User: The target is imidazole glycerol phosphate synthase subunit hisH from Cyanidium caldarium.

Target sequence: MKNIGIINCGMGNLHSVSNAISNIGFNPVIINASKDLVSFACSALVLPGVGSFDLAIDRLEKKNLIEPVKLWIQEDRPFVGICLGLQLLFEGSDEGSKPGLKIFNGYVSQFKHSLVKKVPHMGWNKLYFNRFNTIDNLVPHYFHYDLQPWAYFVHSYYIEPKDCYTFNTTSLTFYGKQKIVSSISYNNILATQFHPEKSGLFGLFILKRFLSSY

Starting nanobody: EVQLVESGGGLVQAGGSLRLFCAASGFTFSWHIMAWLRQAPGKRREWVAMIQTGGETLYADSVKDRFTISRDNAKNTVSLQMNSLKPEDTAIYFCATEIFFTGTEFFTNYWGQGTQVTVSS

Structure prediction before any mutation:
Amino acid sequence: MKNIGIINCGMGNLHSVSNAISNIGFNPVIINASKDLVSFACSALVLPGVGSFDLAIDRLEKKNLIEPVKLWIQEDRPFVGICLGLQLLFEGSDEGSKPGLKIFNGYVSQFKHSLVKKVPHMGWNKLYFNRFNTIDNLVPHYFHYDLQPWAYFVHSYYIEPKDCYTFNTTSLTFYGKQKIVSSISYNNILATQFHPEKSGLFGLFILKRFLSSY
Amino acid sequence: EVQLVESGGGLVQAGGSLRLFCAASGFTFSWHIMAWLRQAPGKRREWVAMIQTGGETLYADSVKDRFTISRDNAKNTVSLQMNSLKPEDTAIYFCATEIFFTGTEFFTNYWGQGTQVTVSS
Repeated sequence: MKNIGIINCGMGNLHSVSNAISNIGFNPVIINASKDLVSFACSALVLPGVGSFDLAIDRLEKKNLIEPVKLWIQEDRPFVGICLGLQLLFEGSDEGSKPGLKIFNGYVSQFKHSLVKKVPHMGWNKLYFNRFNTIDNLVPHYFHYDLQPWAYFVHSYYIEPKDCYTFNTTSLTFYGKQKIVSSISYNNILATQFHPEKSGLFGLFILKRFLSSY
Repeated sequence: EVQLVESGGGLVQAGGSLRLFCAASGFTFSWHIMAWLRQAPGKRREWVAMIQTGGETLYADSVKDRFTISRDNAKNTVSLQMNSLKPEDTAIYFCATEIFFTGTEFFTNYWGQGTQVTVSS
């Protein structure tokens, strides 16, 4: 049974992510310090989170996890970002003043009430997938049966990549008049704005297929 | 400004062939999935063929083995070779970029004005 490291940045419900990882046949381990990455011999790393961009960065800094996470990604080791964990991969956020991990070019912006009826974007919403990326390979039964995948969202900010993308946009979602990049992939990175751990069988299939590839 | 300009449509006899072309500008062409869509009179627009940045292709069942999509990243062009044409292939054909699916529904960010293909029996 492979160990999957779940980064504890002090934010979000680690029980939901741990339960999802256990349910799909892996052993979830909590990462509180860089030494935990070595001692548990993790095969993949999950960065979950909800809430404040700056607070998450501060917590990672205090735990000395910024550079180990960046090195993990630089070494092309399997990585999953969930909700805030997707946003932290970018340069920064309207929510705060601290720099993100700067893995990708682009910025995190707040929803404008001129474009959406309610903030936060909370609840189930449709995903629109392209059929060439690793997510298409991860959930083939949904496409073969013409099922519409739905996922659970809870966020007030969304990523705005720069015109020159360094990653694959794997899905889009529409909330009011705002188009949202709802998932991305790049090498061994999967990152979602939605919560796969709260998105039923679809969310579990995505995690299982991705983590089983390593 | 994104522009997609289709050409090469026309009238053709059943069993014949046509080659459609699409010239793209206003975006980094080599970074985007490209596609052909079509719309017959009174029907919904449907996807026909797609091509990934690296050349991988997908086709709708109705055109598989008859149509071939290709791209030239140096010239920012996409083409659709259509062989063994049938009257039911009669439609306006559109070049499109960034096609995404939910079930059988799809969305695309940009598509052109289209070029008419008419297949007579």

Expert: All structures and binding effects here are predicted rather than measured.

User: Numbering each chain sequentially, what does p.Phe100Trp/p.Phe107Tyr do in the binder's CDR3?

Expert: Neither phenylalanine has assignable contacts, because the starting nanobody cannot be placed reliably. Predicted binding is improved, and this variant becomes the template for further substitutions. Trp100 lies against target Tyr128, Phe129, Asn130, Thr169, Thr170 and Leu172, while Tyr107 meets target Tyr128, Leu172, Phe174 and Lys179. The larger aromatics may anchor CDR3 on these strands, though their contributions cannot be separated.

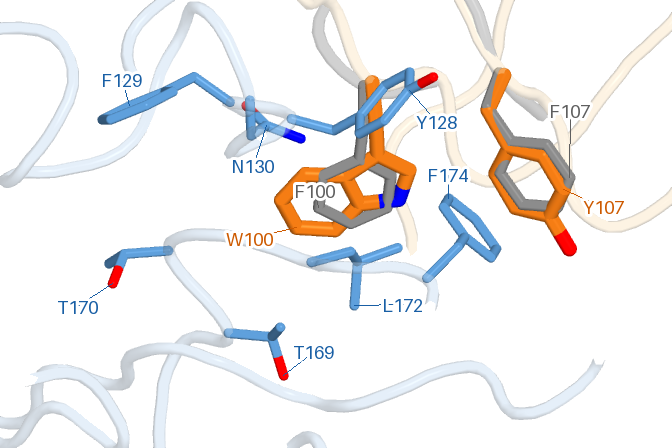
Binder p.Phe100Trp/p.Phe107Tyr, old side chains gray and new orange, with target Tyr128, Asn130 and Leu172 in blue. Each close-up shows one of several predicted models, with close polar atoms joined by dashes; a bond that most other predictions lack is treated as absent in the text.

User: What about p.Gln52Leu/p.Thr57Tyr/p.Glu98Gln?

Expert: In CDR2, Gln52 rests on target Phe132 and Thr57 grazes it; CDR3's Glu98 has no consistent partner. Predicted binding is essentially unchanged, so the template stays. The binder sits differently, with Leu52 against target Asp163, Gln98 hydrogen-bonded to the backbone of target Thr166, and Tyr57 unengaged. The new contacts may merely replace the old.

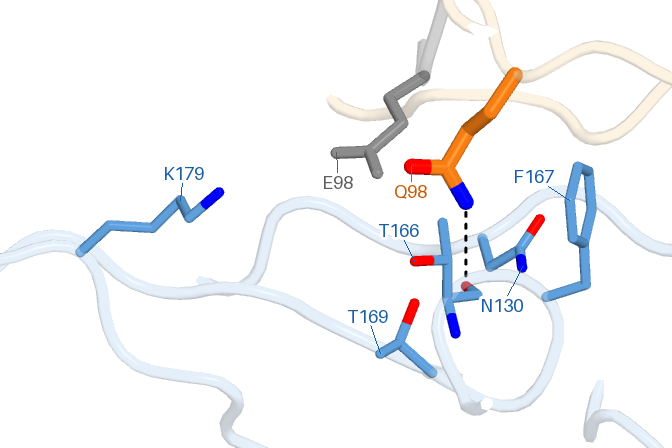
Binder p.Glu98Gln with target Asn130, Thr166 and Lys179.

User: And p.Thr102Tyr/p.Thr104Asn/p.Asn109Glu in CDR3?

Expert: Thr102 hydrogen-bonds to the target's Leu127 backbone and touches its Tyr128, Thr104 meets target Asp146, and Asn109 hydrogen-bonds to target Lys179. Predicted binding stays about level, and the template is kept. Tyr102 bonds to target Gln148 and Trp150, Asn104 pairs backbones with target Tyr145, and Glu109 forms a salt bridge with Lys179. Binder Tyr107 leaves target Leu172 and Lys179, perhaps offsetting these gains.

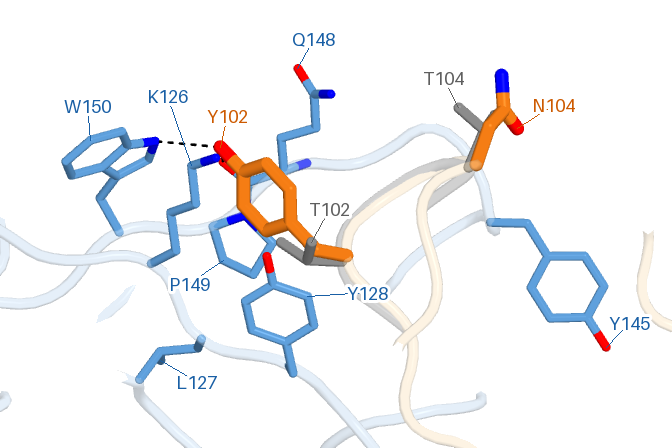
Binder p.Thr102Tyr/p.Thr104Asn with target Tyr145, Gln148 and Trp150.

User: How does p.Trp31Lys/p.Thr57Met/p.Asn109Glu fare?

Expert: CDR1's Trp31 leans on target Tyr165, Thr57 brushes target Phe132, and Asn109 bonds to target Lys179. The template remains, as predicted binding is effectively unchanged. Lys31 keeps the Tyr165 contact, Met57 still only brushes Phe132, and Glu109 pairs with Lys179. Binder Tyr107 loses the same contacts as before, suggesting that glutamate's salt bridge comes at a cost.

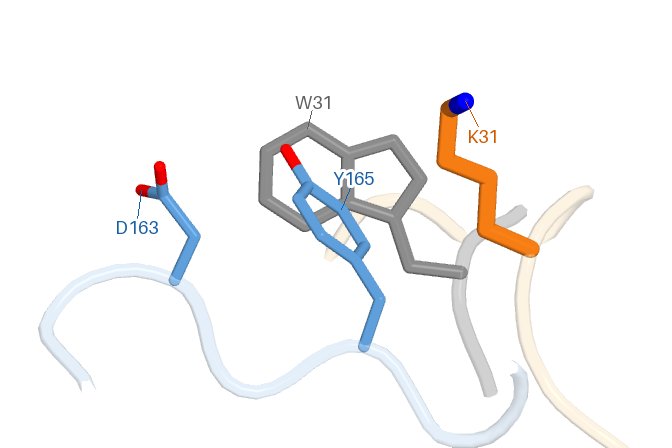
Binder p.Trp31Lys with target Asp163 and Tyr165.

User: What happens with p.Gln52Asn/p.Leu58Asp/p.Asn109Asp?

Expert: CDR2's Gln52 and Leu58 both touch target Phe132, and Asn109 bonds to target Lys179. Predicted binding is improved, making this the template. Asn52 and Asp58 retain the Phe132 contacts, while Asp58 and Asp109 form salt bridges with target Arg131 and Lys179, respectively. Binder Trp47 and Met50 also settle against Arg131. Charge complementarity probably helps, although no substitution is tested alone.

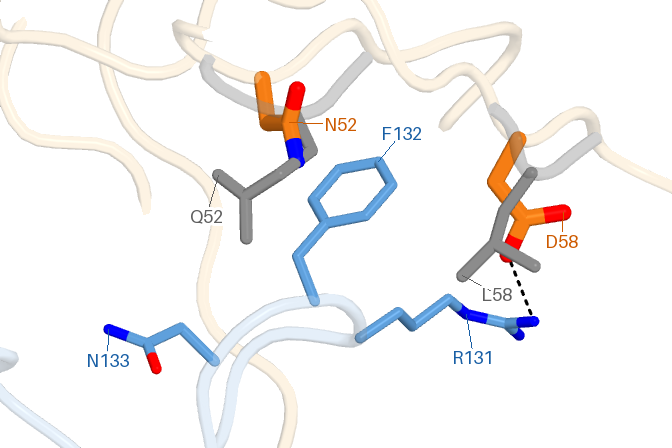
Binder p.Gln52Asn/p.Leu58Asp with target Arg131, Phe132 and Asn133.

User: What does p.Ile33Tyr/p.Thr102Ile do?

Expert: CDR1's Ile33 contacts target Asn130 and Phe132; Thr102 engages the target's Leu127 backbone and Tyr128. Predicted binding is greatly reduced, and the template stands. No dependable pose emerges, so new contacts are unknown. Isoleucine lacks threonine's hydrogen-bonding hydroxyl, which may matter, but Tyr33 could also be responsible.

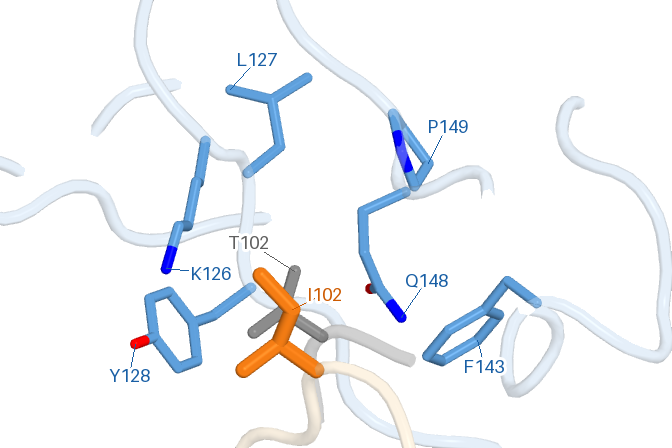
Binder p.Thr102Ile with target Lys126, Leu127 and Tyr128.

User: And p.Asp58Leu/p.Asp109Phe?

Expert: These aspartates pair with target Arg131 and Lys179. Replacing them leaves predicted binding sharply reduced, so the template keeps both. The variant's placement is too uncertain to describe, but neither hydrophobic side chain can form a salt bridge, a plausible cause.

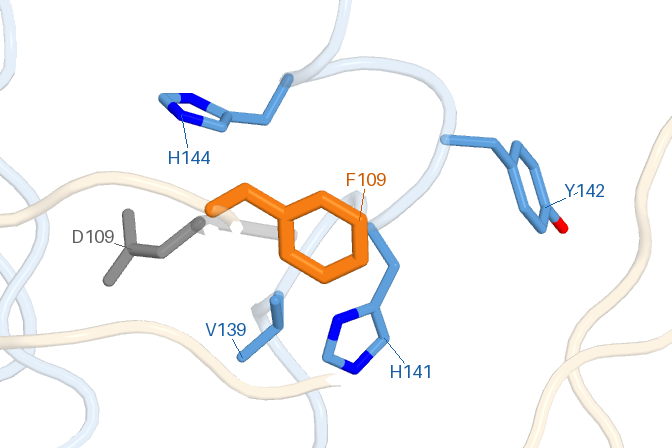
Binder p.Asp109Phe, with the template overlaid on the variant's pose, near target Val139, His141 and Tyr142.

User: How about p.Asp58Leu/p.Gly103Ile/p.Asp109Asn?

Expert: The aspartates hold those same salt bridges, and CDR3's Gly103 skims target Tyr145. Predicted binding is again greatly reduced, and nothing carries forward. Leu58 touches target Arg131 and Phe132, Asn109 hardly reaches target Lys179, and Ile103 lies against target Phe143 and Asp146 through Gln148. Binder Thr102 loses its bond to target Leu127. The lost polar interactions seem to outweigh the added packing, even though binder Glu98 now pairs with Lys179.

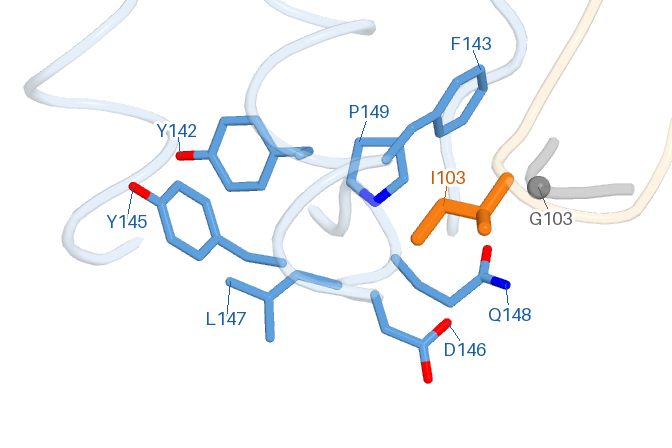
Binder p.Gly103Ile with target Phe143, Asp146, Leu147 and Gln148.

User: What follows from p.Met50Tyr/p.Asn52Trp in CDR2?

Expert: Both original residues touch target Phe132, and Met50 also meets target Arg131. The variant has markedly reduced predicted binding, leaving the template in place. It yields no trustworthy pose; two bulky rings may overcrowd this patch.

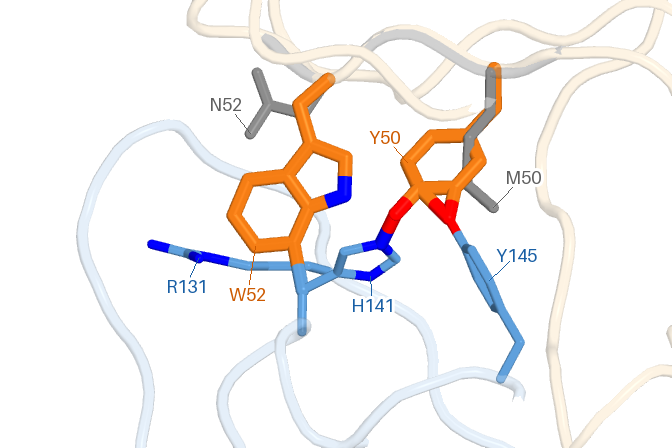
Binder p.Met50Tyr/p.Asn52Trp, with the template overlaid on the variant's pose, near target Arg131, His141 and Tyr145.

User: And p.Ile33Phe/p.Thr104Lys?

Expert: Ile33 sits against target Asn130 and Phe132, while Thr104 has no stable partner in this template. Predicted binding is greatly improved, and the variant becomes the template. Phe33 keeps both contacts and adds target Asn133; Lys104 rests on target Asp146, without a modelled salt bridge. Binder Ile99 and Gly103 gain backbone hydrogen bonds to target Asn130 and Leu147, respectively, and binder Phe101 reaches target Phe143. Together, a broader ring and a positive charge near an acid may seat the loops more snugly.

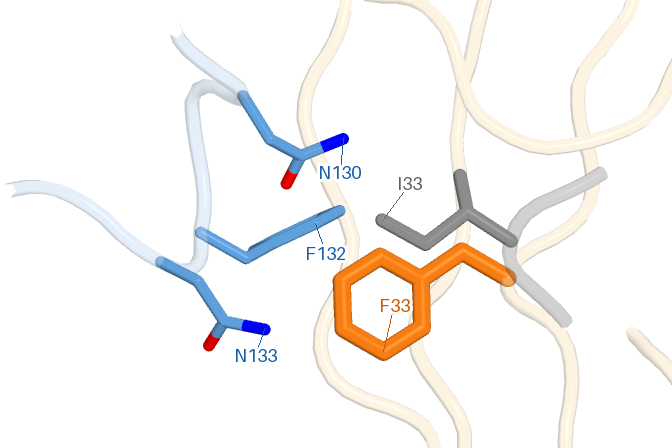
Binder p.Ile33Phe with target Asn130, Phe132 and Asn133.

User: What is the effect of p.Lys104Thr/p.Asp109Phe?

Expert: Lys104 contacts target Asp146, and Asp109 pairs with target Lys179. Predicted binding is strongly reduced, so the template is retained. In an altered pose, Thr104 just grazes target Tyr128 and Phe109 lies on target Tyr165. Removing both charges may deprive CDR3 of interactions that orient it.

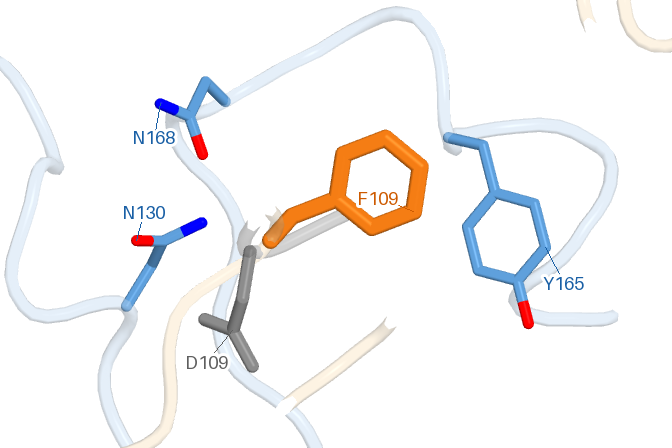
Binder p.Asp109Phe, with the template overlaid on the variant's pose, near target Asn130, Tyr165 and Asn168.

User: How does p.Trp31Leu/p.Ile51Met compare?

Expert: Trp31 touches target Asp163 and Tyr165, and CDR2's Ile51 scarcely reaches target Phe132. With predicted binding about the same, the template stays. Leu31 still meets Tyr165, which gains a hydrogen bond from binder His32, and Met51 remains marginal. As with lysine earlier, position 31 appears tolerant.

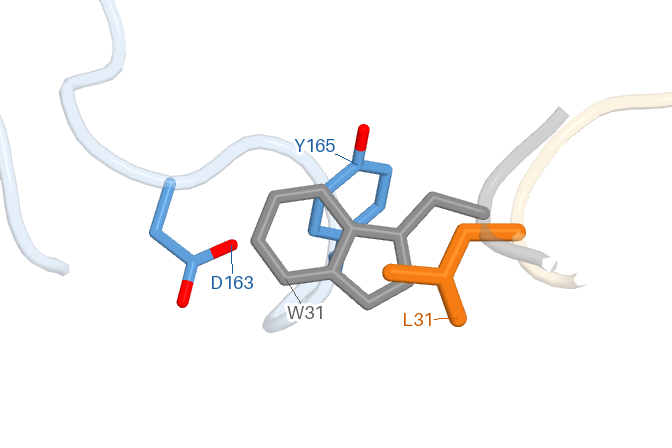
Binder p.Trp31Leu with target Asp163 and Tyr165.

User: What about p.Phe101Tyr/p.Thr102Leu in CDR3?

Expert: Phe101 pairs backbones with target Phe129 and touches target Arg131 and Phe143. Thr102 contacts target Lys126 and Tyr128 and bonds to the target's Leu127 backbone. Predicted binding is greatly reduced, and the template holds. Tyr101 preserves phenylalanine's contacts, whereas Leu102 adds target Gln148 but lacks the Leu127 bond. Binder Gly103 loses its bond to target Leu147, and binder Glu105 its salt bridge to Lys126. Threonine may help align the loop, though the earlier Tyr102 variant holds level with other hydrogen bonds, and Tyr101 could contribute here.

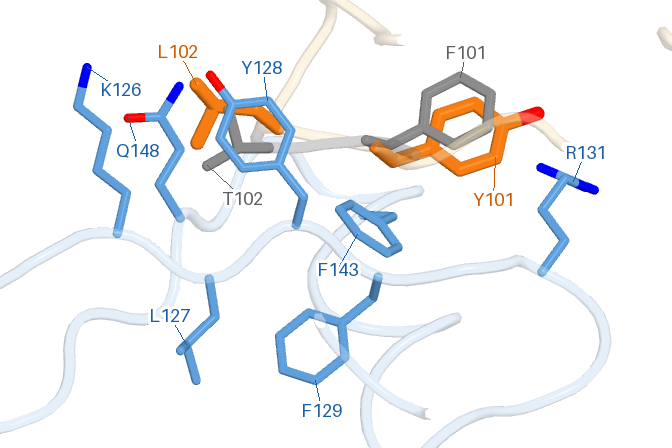
Binder p.Phe101Tyr/p.Thr102Leu with target Leu127, Phe129 and Phe143.

User: And p.Gly103His/p.Lys104Asn?

Expert: Gly103 pairs backbones with target Leu147, and Lys104 touches target Asp146. Predicted binding is reduced, so neither substitution is kept. His103 bonds instead to the target's Tyr145 backbone and touches its Asp146 and Gln148. Asn104 finds no lasting partner, and binder Phe101 leaves target Phe143. As with Ile103, a side chain may disturb this turn, though losing lysine could also matter.

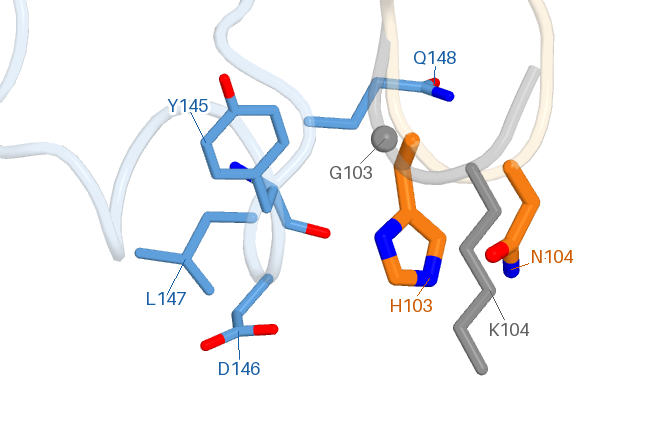
Binder p.Gly103His/p.Lys104Asn with target Tyr145, Asp146, Leu147 and Gln148.

User: Which design ranks highest, and what does this target want?

Expert: The best carries p.Ile33Phe/p.Gln52Asn/p.Leu58Asp/p.Phe100Trp/p.Thr104Lys/p.Phe107Tyr/p.Asn109Asp. Its interface is confidently modelled, and predicted binding is greatly improved over the start.

Final sequence: EVQLVESGGGLVQAGGSLRLFCAASGFTFSWHFMAWLRQAPGKRREWVAMINTGGETDYADSVKDRFTISRDNAKNTVSLQMNSLKPEDTAIYFCATEIWFTGKEFYTDYWGQGTQVTVSS

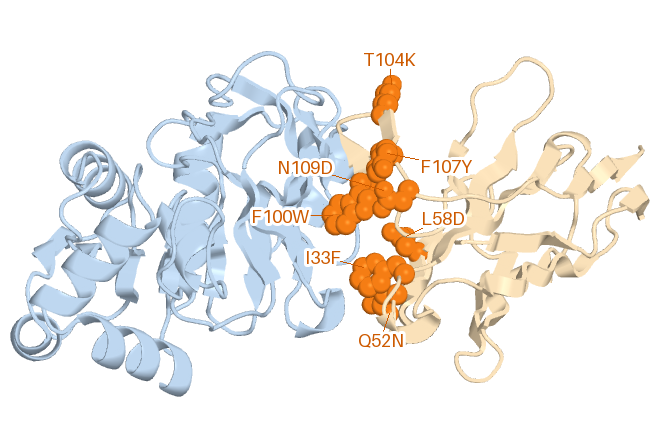
The final complex, target pale blue and binder pale orange, with side chains differing from the start as orange spheres.

The predictions favor aromatic binder residues: Trp100 and Tyr107 on the strands around target Tyr128, Phe101 beside target Phe143, and Phe33 on the loop bearing target Phe132. They also favor complementary charges, with binder Asp58, Asp109 and Glu105 facing target Arg131, Lys179 and Lys126, and binder Lys104 near target Asp146. A hydrogen-bonding side chain at binder position 102 and glycine at 103 appear to suit the target's exposed backbone, while binder position 31 is permissive.

Judging from combined substitutions, the changes to avoid in the binder are removing both aspartates, placing large rings at 50 and 52 together, and introducing aliphatic residues at 102 or bulk at 103.